# Fitting a helical minibinder to an archaeal ferredoxin

A phenylalanine sits on a helix of this target, with an aspartate just before it and another in the loop beyond. The protein is a 4Fe-4S ferredoxin, an iron-sulfur binding domain protein from Thermoproteota, and the design facing it is a 69-residue minibinder. Every structure and outcome here is a computational prediction, with no experimental measurements behind it.

Target sequence: MASAPQPKYLRVIDLGACIGCGACEAVCDFLHDGRPFIKVYRTSLGLDIPLSCFHCSKAPCVEVCPTGAMTRDQSGAVYVEKSKCIGCLACLYACPFSIPELEPVLKVSSKCDLCKPLREMGLTPGCVSMCPAGAILYGEEALVYEAGKKRIAESMAKARFEALR

Starting binder: QSFHFHHHHEMRRQLRLLRRLARTVRRFVRRVRDEDDDDEAIQHAKHMIEHFLVLVKMFMKKYGIHHFQ

Predicted complex (target, then binder):
């Protein structure tokens, strides 16, 4: 009998709820000493889009890492174990979103770690907690999927109600 | 000299970030109060406040601030 894997945790950004305020970037900036790993980008369509690591299930950055420094914890968060990192940046070039960056002092790869130190203290990631629009969903995968579906249903109900008026 | 300059500059920058986050929390708390929002919004406001206080404690510890009223 195979043991069940630990539930994967997801952090999902609901762009429909996002107001573009940048609180997520500010708290991430604070937590990472001037290097935020969630950043708000103004797009050509005039929308402000927060972007950060997706913590992919099949992560090219993990697969390409020659030392095992780019790895995954039990929650499914992809992070850099800095003591093993040699700074080759293969992870950056393998990531389709170009997420990993070189940290210039330690010369190691760096990216969002889903606030691993806060999670070890029993806290939620800073970007989730500080979002005033509640646009960043976080939790066990099944619960996040269900919350997302409920939000879509509410949005569709509102559109039907307004179309009837 | 450059070392000391970096520490003071970084502390002030982090304080500006905390002030920005405080404004975010304050605005959300006011909105929840003024719009008589549901229990989910009230719980989120509570989590924002609690998390913000953790950030303040981390700031005070990082920069050696031991007394706070």

The phenylalanine is the target's F30, flanked by D29 and D33. Nearby, the target's A23, A26, V27, L31, M130 and P132 form a nonpolar surface, which the binder meets with two helices. Each variant is built on the current lead, the best design so far, and compared with it.

## 1. L17H and T24Y

Do L17H and T24Y together make the association less stable? Yes, it is predicted to be far less stable. In the lead's first helix, L17 rests against the target's A26, D29 and F30, and T24 against its P132. The variant cannot be placed reliably. A polar histidine or a bulky tyrosine could be responsible, but the pairing hides which.

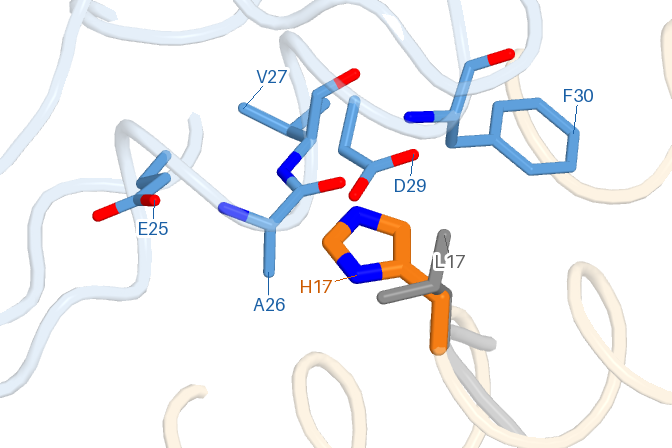
L17H overlaid on the earlier pose near target A26, D29 and F30, with the old side chain gray, the new one orange and target residues blue. Here and below, any dashes link polar atoms that lie close in one sampled model; a bond that most other predictions lack is treated as absent in the text.

## 2. Q14M

Would ordering Q14M give me a better binder? No, the prediction is a far worse one. The binder's Q14 lies against the target's F30 and hydrogen bonds to both its backbone and D33. Methionine cannot donate those bonds, which may be why the variant finds no convincing binding position.

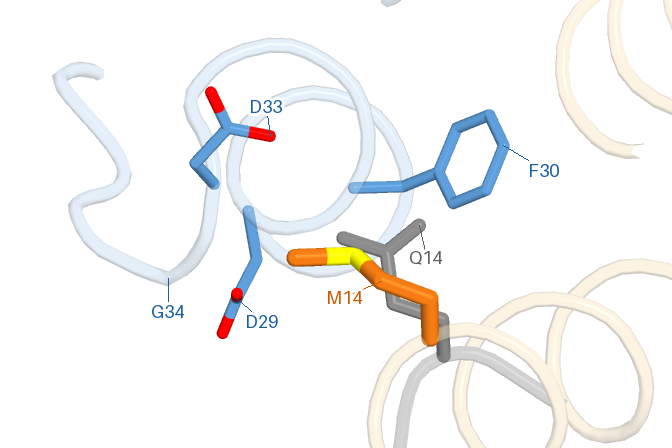
Q14M beside target D29, F30, D33 and G34.

## 3. F52L

Is binding worse or better with F52L? Neither; it is predicted to be about the same. F52, on the binder's second helix, only grazes the target's M130, and leucine makes no lasting contact. The ring seems to add little, and the lead keeps F52.

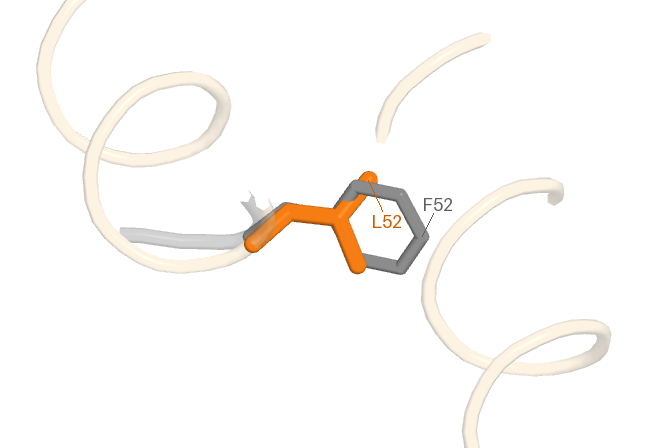
F52L, with no target residue close enough to draw.

## 4. F28L

Does F28L destabilize the complex? Yes, computed stability falls sharply. The binder's F28 leans on the target's loop residue P132, and with leucine the binding arrangement becomes uncertain. Aromatic rings stack well against proline, and a smaller, branched side chain probably cannot supply the same flat face.

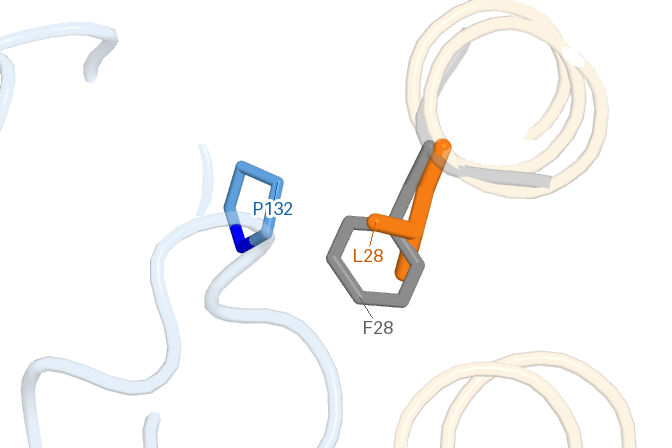
F28L next to target P132.

## 5. H9Q

Would H9Q be a better binder to order? No, it is predicted to be roughly equivalent. Neither histidine nor glutamine at this first-helix position keeps in contact with the target, so the lead stays as it is.

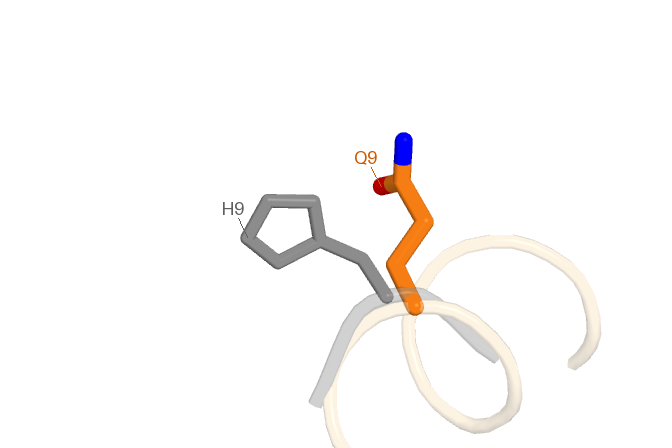
H9Q, with no target residue within drawing range.

## 6. L21Y

Is binding worse or better with L21Y? Far worse, by prediction. The binder's L21 nestles among the target's A23, A26, V27 and M130, in the middle of the nonpolar surface. The tyrosine variant has no dependable placement, plausibly because a large ring with a hydroxyl is too much for this space.

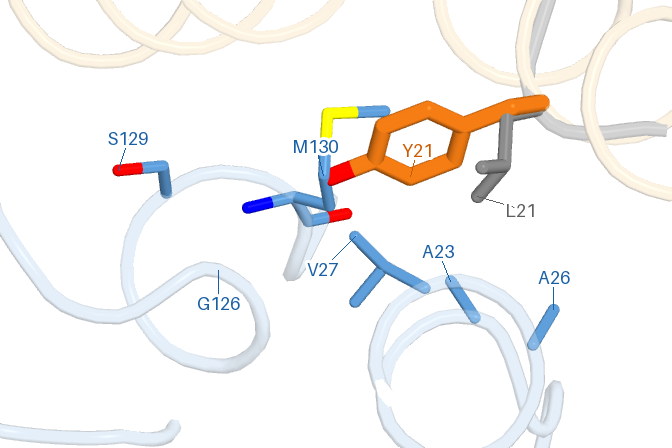
L21Y overlaid on the earlier pose, among target A23, A26, V27 and M130.

## 7. R20F

Does R20F make the association less stable? No, it is predicted to become more stable. The binder's R20 hydrogen bonds to the backbone of the target's C21 and touches A26. Phenylalanine gives up that bond but covers the target's G22, A23 and A26. These small residues leave a shallow surface that likely suits a flat ring. R20F joins the current lead.

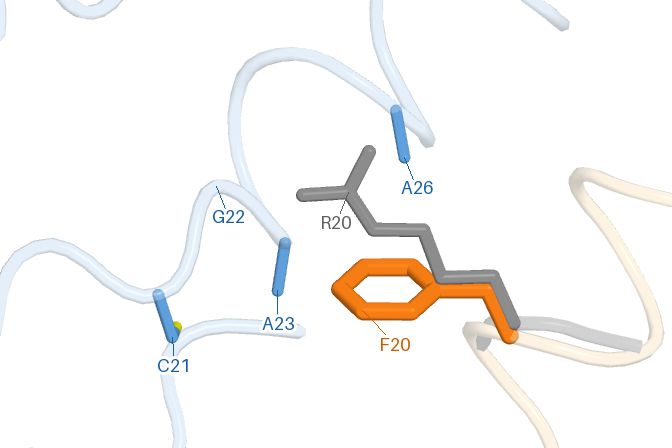
R20F beside target C21, G22, A23 and A26.

## 8. L17I

Would ordering L17I get me a better binder? No, expect an equivalent one. Isoleucine meets the target's A26, D29 and F30 just as leucine does, although the binder's L21 loses touch with A26. Either aliphatic shape seems to serve, and L17 stays.

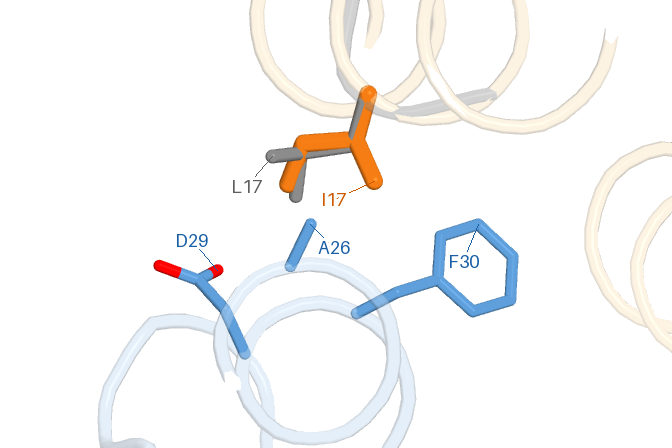
L17I against target A26, D29 and F30.

## 9. R13K and F20W

Is binding worse or better with R13K and F20W? Much worse, as modelled. The binder's R13 forms a salt bridge with the target's D29, whereas lysine holds no steady contact. Tryptophan covers the same target residues as F20: G22, A23 and A26.

Elsewhere, the binder's Q14 loses its hydrogen bond to D33, its L21 leaves A23, and its E10 moves away from the like-charged D33. The interface may have shifted, but neither mutation can be blamed alone.

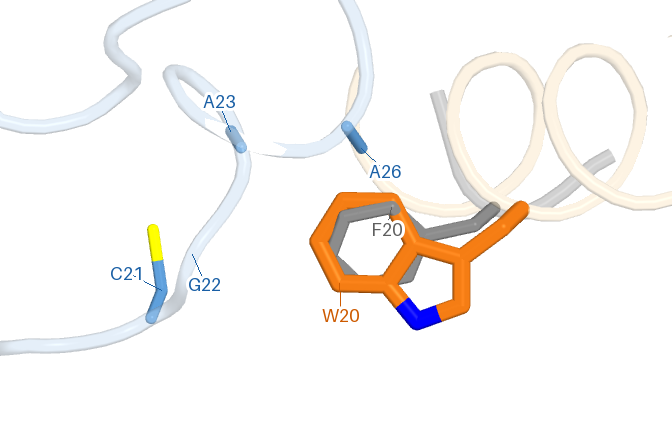
F20W beside target C21, G22, A23 and A26.

## 10. Q14K

Does Q14K loosen the association? No, the complex is predicted to be more stable. Like glutamine, lysine lies against the target's F30 and hydrogen bonds to its backbone. It also runs alongside the target's D33, replacing the hydrogen bond there with a salt bridge. Together with the methionine result, this suggests the position needs a hydrogen bond donor, preferably a charged one. K14 is carried forward.

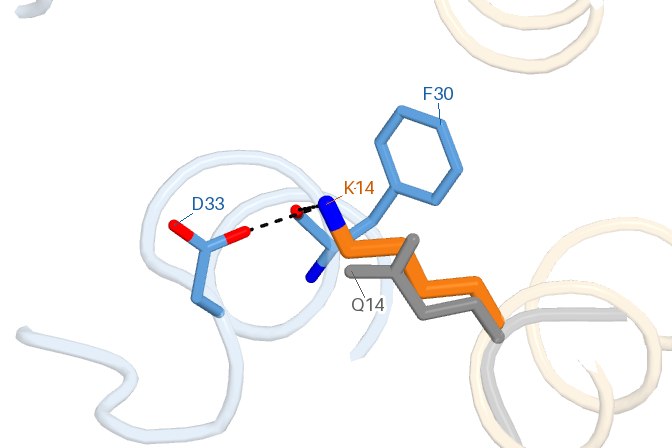
Q14K with target F30 and D33.

## 11. L55M

Would L55M give me a better binder than I have now? No, a comparable one is predicted. On the binder's second helix, L55 touches the target's V27, F30 and L31. Methionine trades L31 for M130, while the binder's E50 gains contact with the target's L123. The exchange looks even, and the lead keeps leucine.

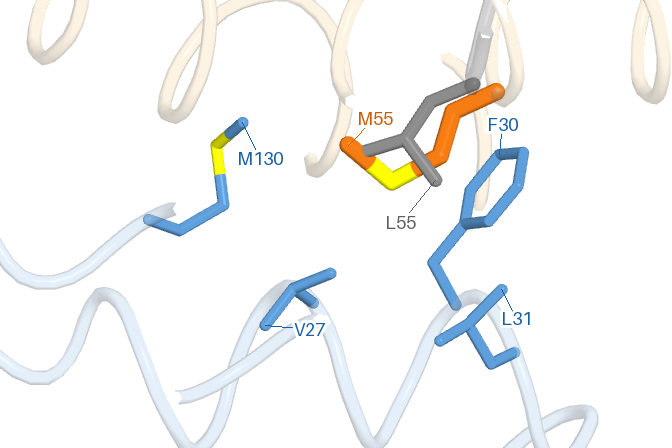
L55M among target V27, F30, L31 and M130.

## 12. L18F and L21V

Is binding worse or better with L18F and L21V? The prediction is far worse. The binder's L18 sits against the target's F30, and its L21 fills the space by V27 and M130. With both changed, the model cannot settle on a placement. Phenylalanine might crowd F30, or valine might leave a gap; this variant cannot separate the two.

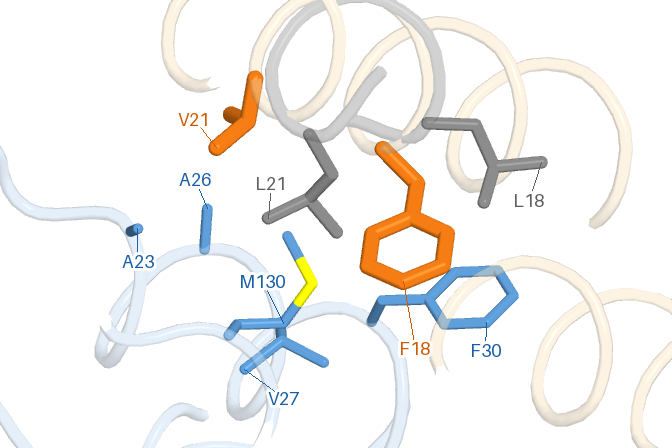
L18F and L21V near target A23, A26, V27, F30 and M130.

## 13. M48I

Does M48I make the association less stable? Yes, predicted stability drops. Both side chains reach the target's M130 and P132, but their neighbors respond. The binder's F20 loses the target's A23, its V25 loses M130, and its H51 loses a hydrogen bond to the backbone of T124, though its F52 gains M130. Isoleucine branches close to the backbone and may disturb a fit that flexible methionine allows.

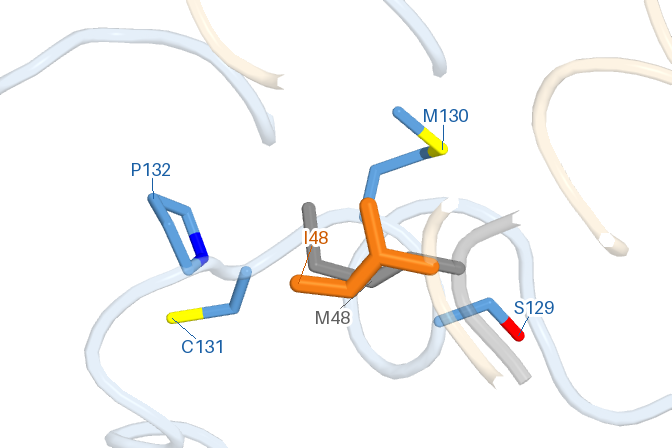
M48I beside target S129, M130, C131 and P132.

## 14. K62N

Would ordering K62N give me a better binder? No, the computed result is about equal. Asparagine drops the salt bridge between the binder's K62 and the target's D33, while the binder's M58 picks up F30. That bridge seems dispensable, perhaps because K14 already pairs with D33. The lead retains K62.

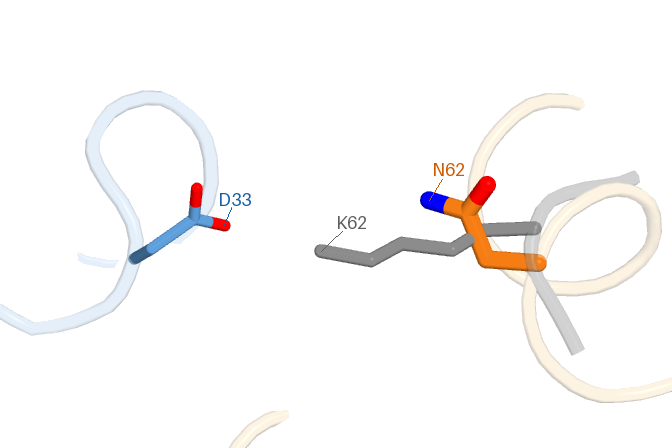
K62N near target D33.

## 15. E10M and H51L

Is binding worse or better with E10M and H51L? Better, according to the prediction. The binder's E10 puts a negative charge near the target's D33, and methionine replaces it with a neutral contact. At binder position 51, leucine gives up histidine's hydrogen bond to the target's T124 backbone, keeps G126, S129 and M130, and adds L118.

The binder's R13, H44 and E50 also gain contact with the target's G34, S129 and L123, respectively, while K62 loses its salt bridge. Less repulsion, better nonpolar packing or both could explain the gain. Both mutations enter the current lead.

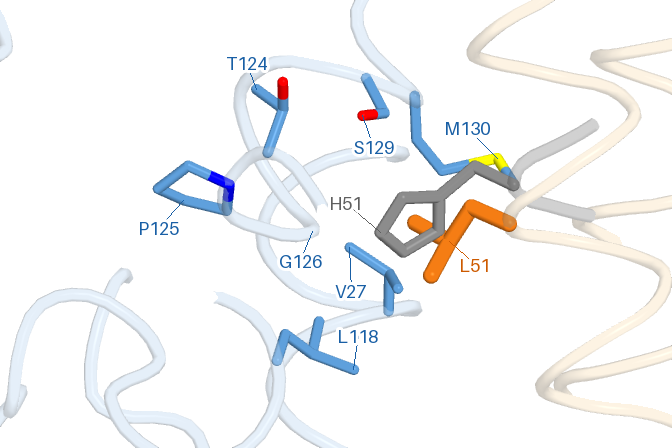
H51L among target L118, T124, G126, S129 and M130.

## 16. R13L

Does R13L destabilize the complex? No, predicted stability is about the same. The binder's R13 pairs with the target's D29 and touches G34, while leucine merely brushes both. The salt bridge appears optional here, which cautions against blaming its loss alone for the R13K and F20W result. R13 stays.

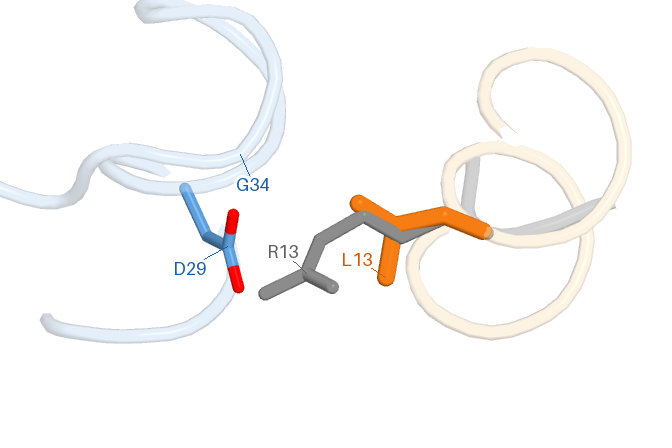
R13L near target D29 and G34.

## 17. L17I

Would L17I be worth ordering on the updated lead? No, it is again predicted to be an equivalent binder. Isoleucine preserves leucine's contacts with the target's A26, D29 and F30, and the binder's L21 again slips off A26. The lead is unchanged.

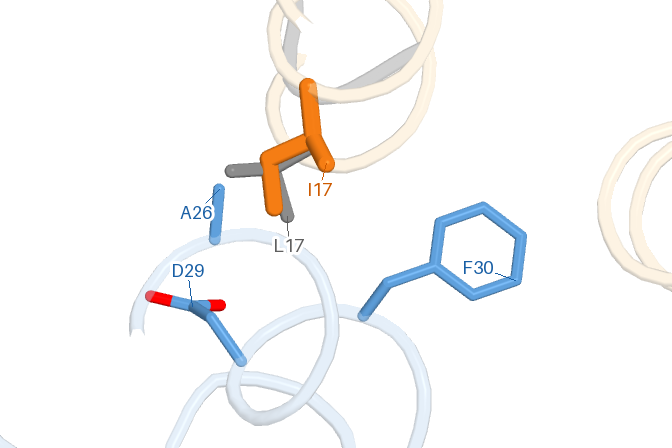
L17I on the updated lead, beside target A26, D29 and F30.

## 18. L55M

Is binding worse or better with L55M on this lead? Neither; modelled binding is essentially unchanged. This time methionine touches the same target residues as leucine: V27, F30 and L31. The patch seems to accept either nonpolar chain, and L55 remains.

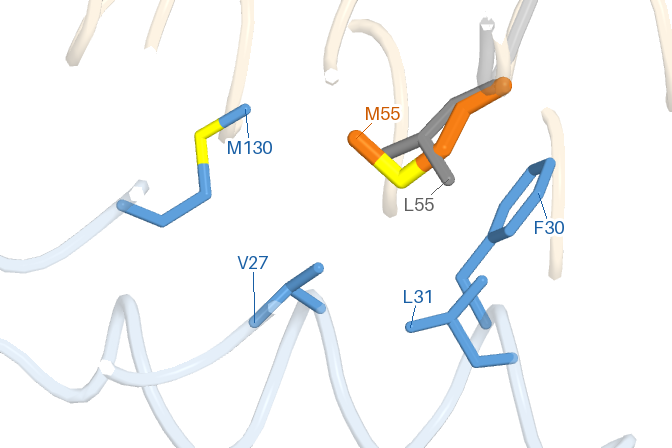
L55M on the updated lead, near target V27, F30, L31 and M130.

## 19. H44L and M58Y

Do H44L and M58Y make the association less stable? Yes, far less stable in the prediction. The binder's H44 touches the target's S129 and hydrogen bonds to the backbone of C131, while its M58 rests on F30 and L31. The variant cannot be positioned with confidence. Leucine cannot make that bond and tyrosine may be too bulky, but their effects are not separated.

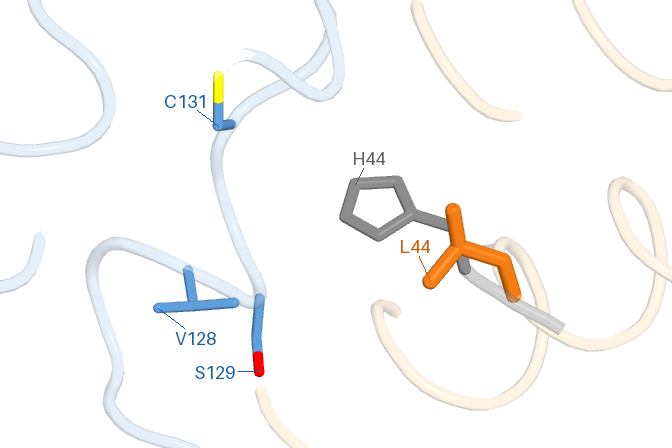
H44L overlaid on the earlier pose, near target V128, S129 and C131.

## What this target wants

The best design is the lead from variant 15, carrying E10M, Q14K, R20F and H51L. It is predicted to bind far better than the start, with a confidently modelled interface.

Final binder: QSFHFHHHHMMRRKLRLLRFLARTVRRFVRRVRDEDDDDEAIQHAKHMIELFLVLVKMFMKKYGIHHFQ

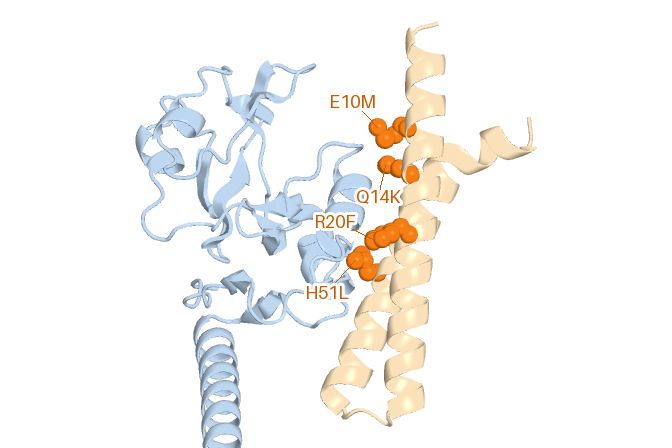
The whole final complex, with the target pale blue, the binder pale orange and side chains that differ from the start as orange spheres.

The predictions favor a close-fitting nonpolar core over the target's A26, V27, F30 and M130, built from binder L17, L18, L21, M48 and L55. Isoleucine serves equally at 17, as does methionine at 55. On either side they favor aromatic rings: binder F20 over the target's G22 and A23, and binder F28 against its P132.

At the acidic edge, they favor lysine at binder position 14, reaching both the target's F30 backbone and D33. Binder M10 and L51 are favored as a pair, one removing a like charge and the other extending nonpolar contact. The salt bridges from binder R13 and K62 look optional, and positions 9 and 52 accept the swaps tried.

The predictions argue against methionine at binder position 14, tyrosine at 21, leucine at 28 and isoleucine at 48. They also disfavor L17H with T24Y, R13K with F20W, L18F with L21V, and H44L with M58Y. Each of those pairs introduces a larger aromatic side chain, so extra bulk deserves caution, though none isolates it as the cause.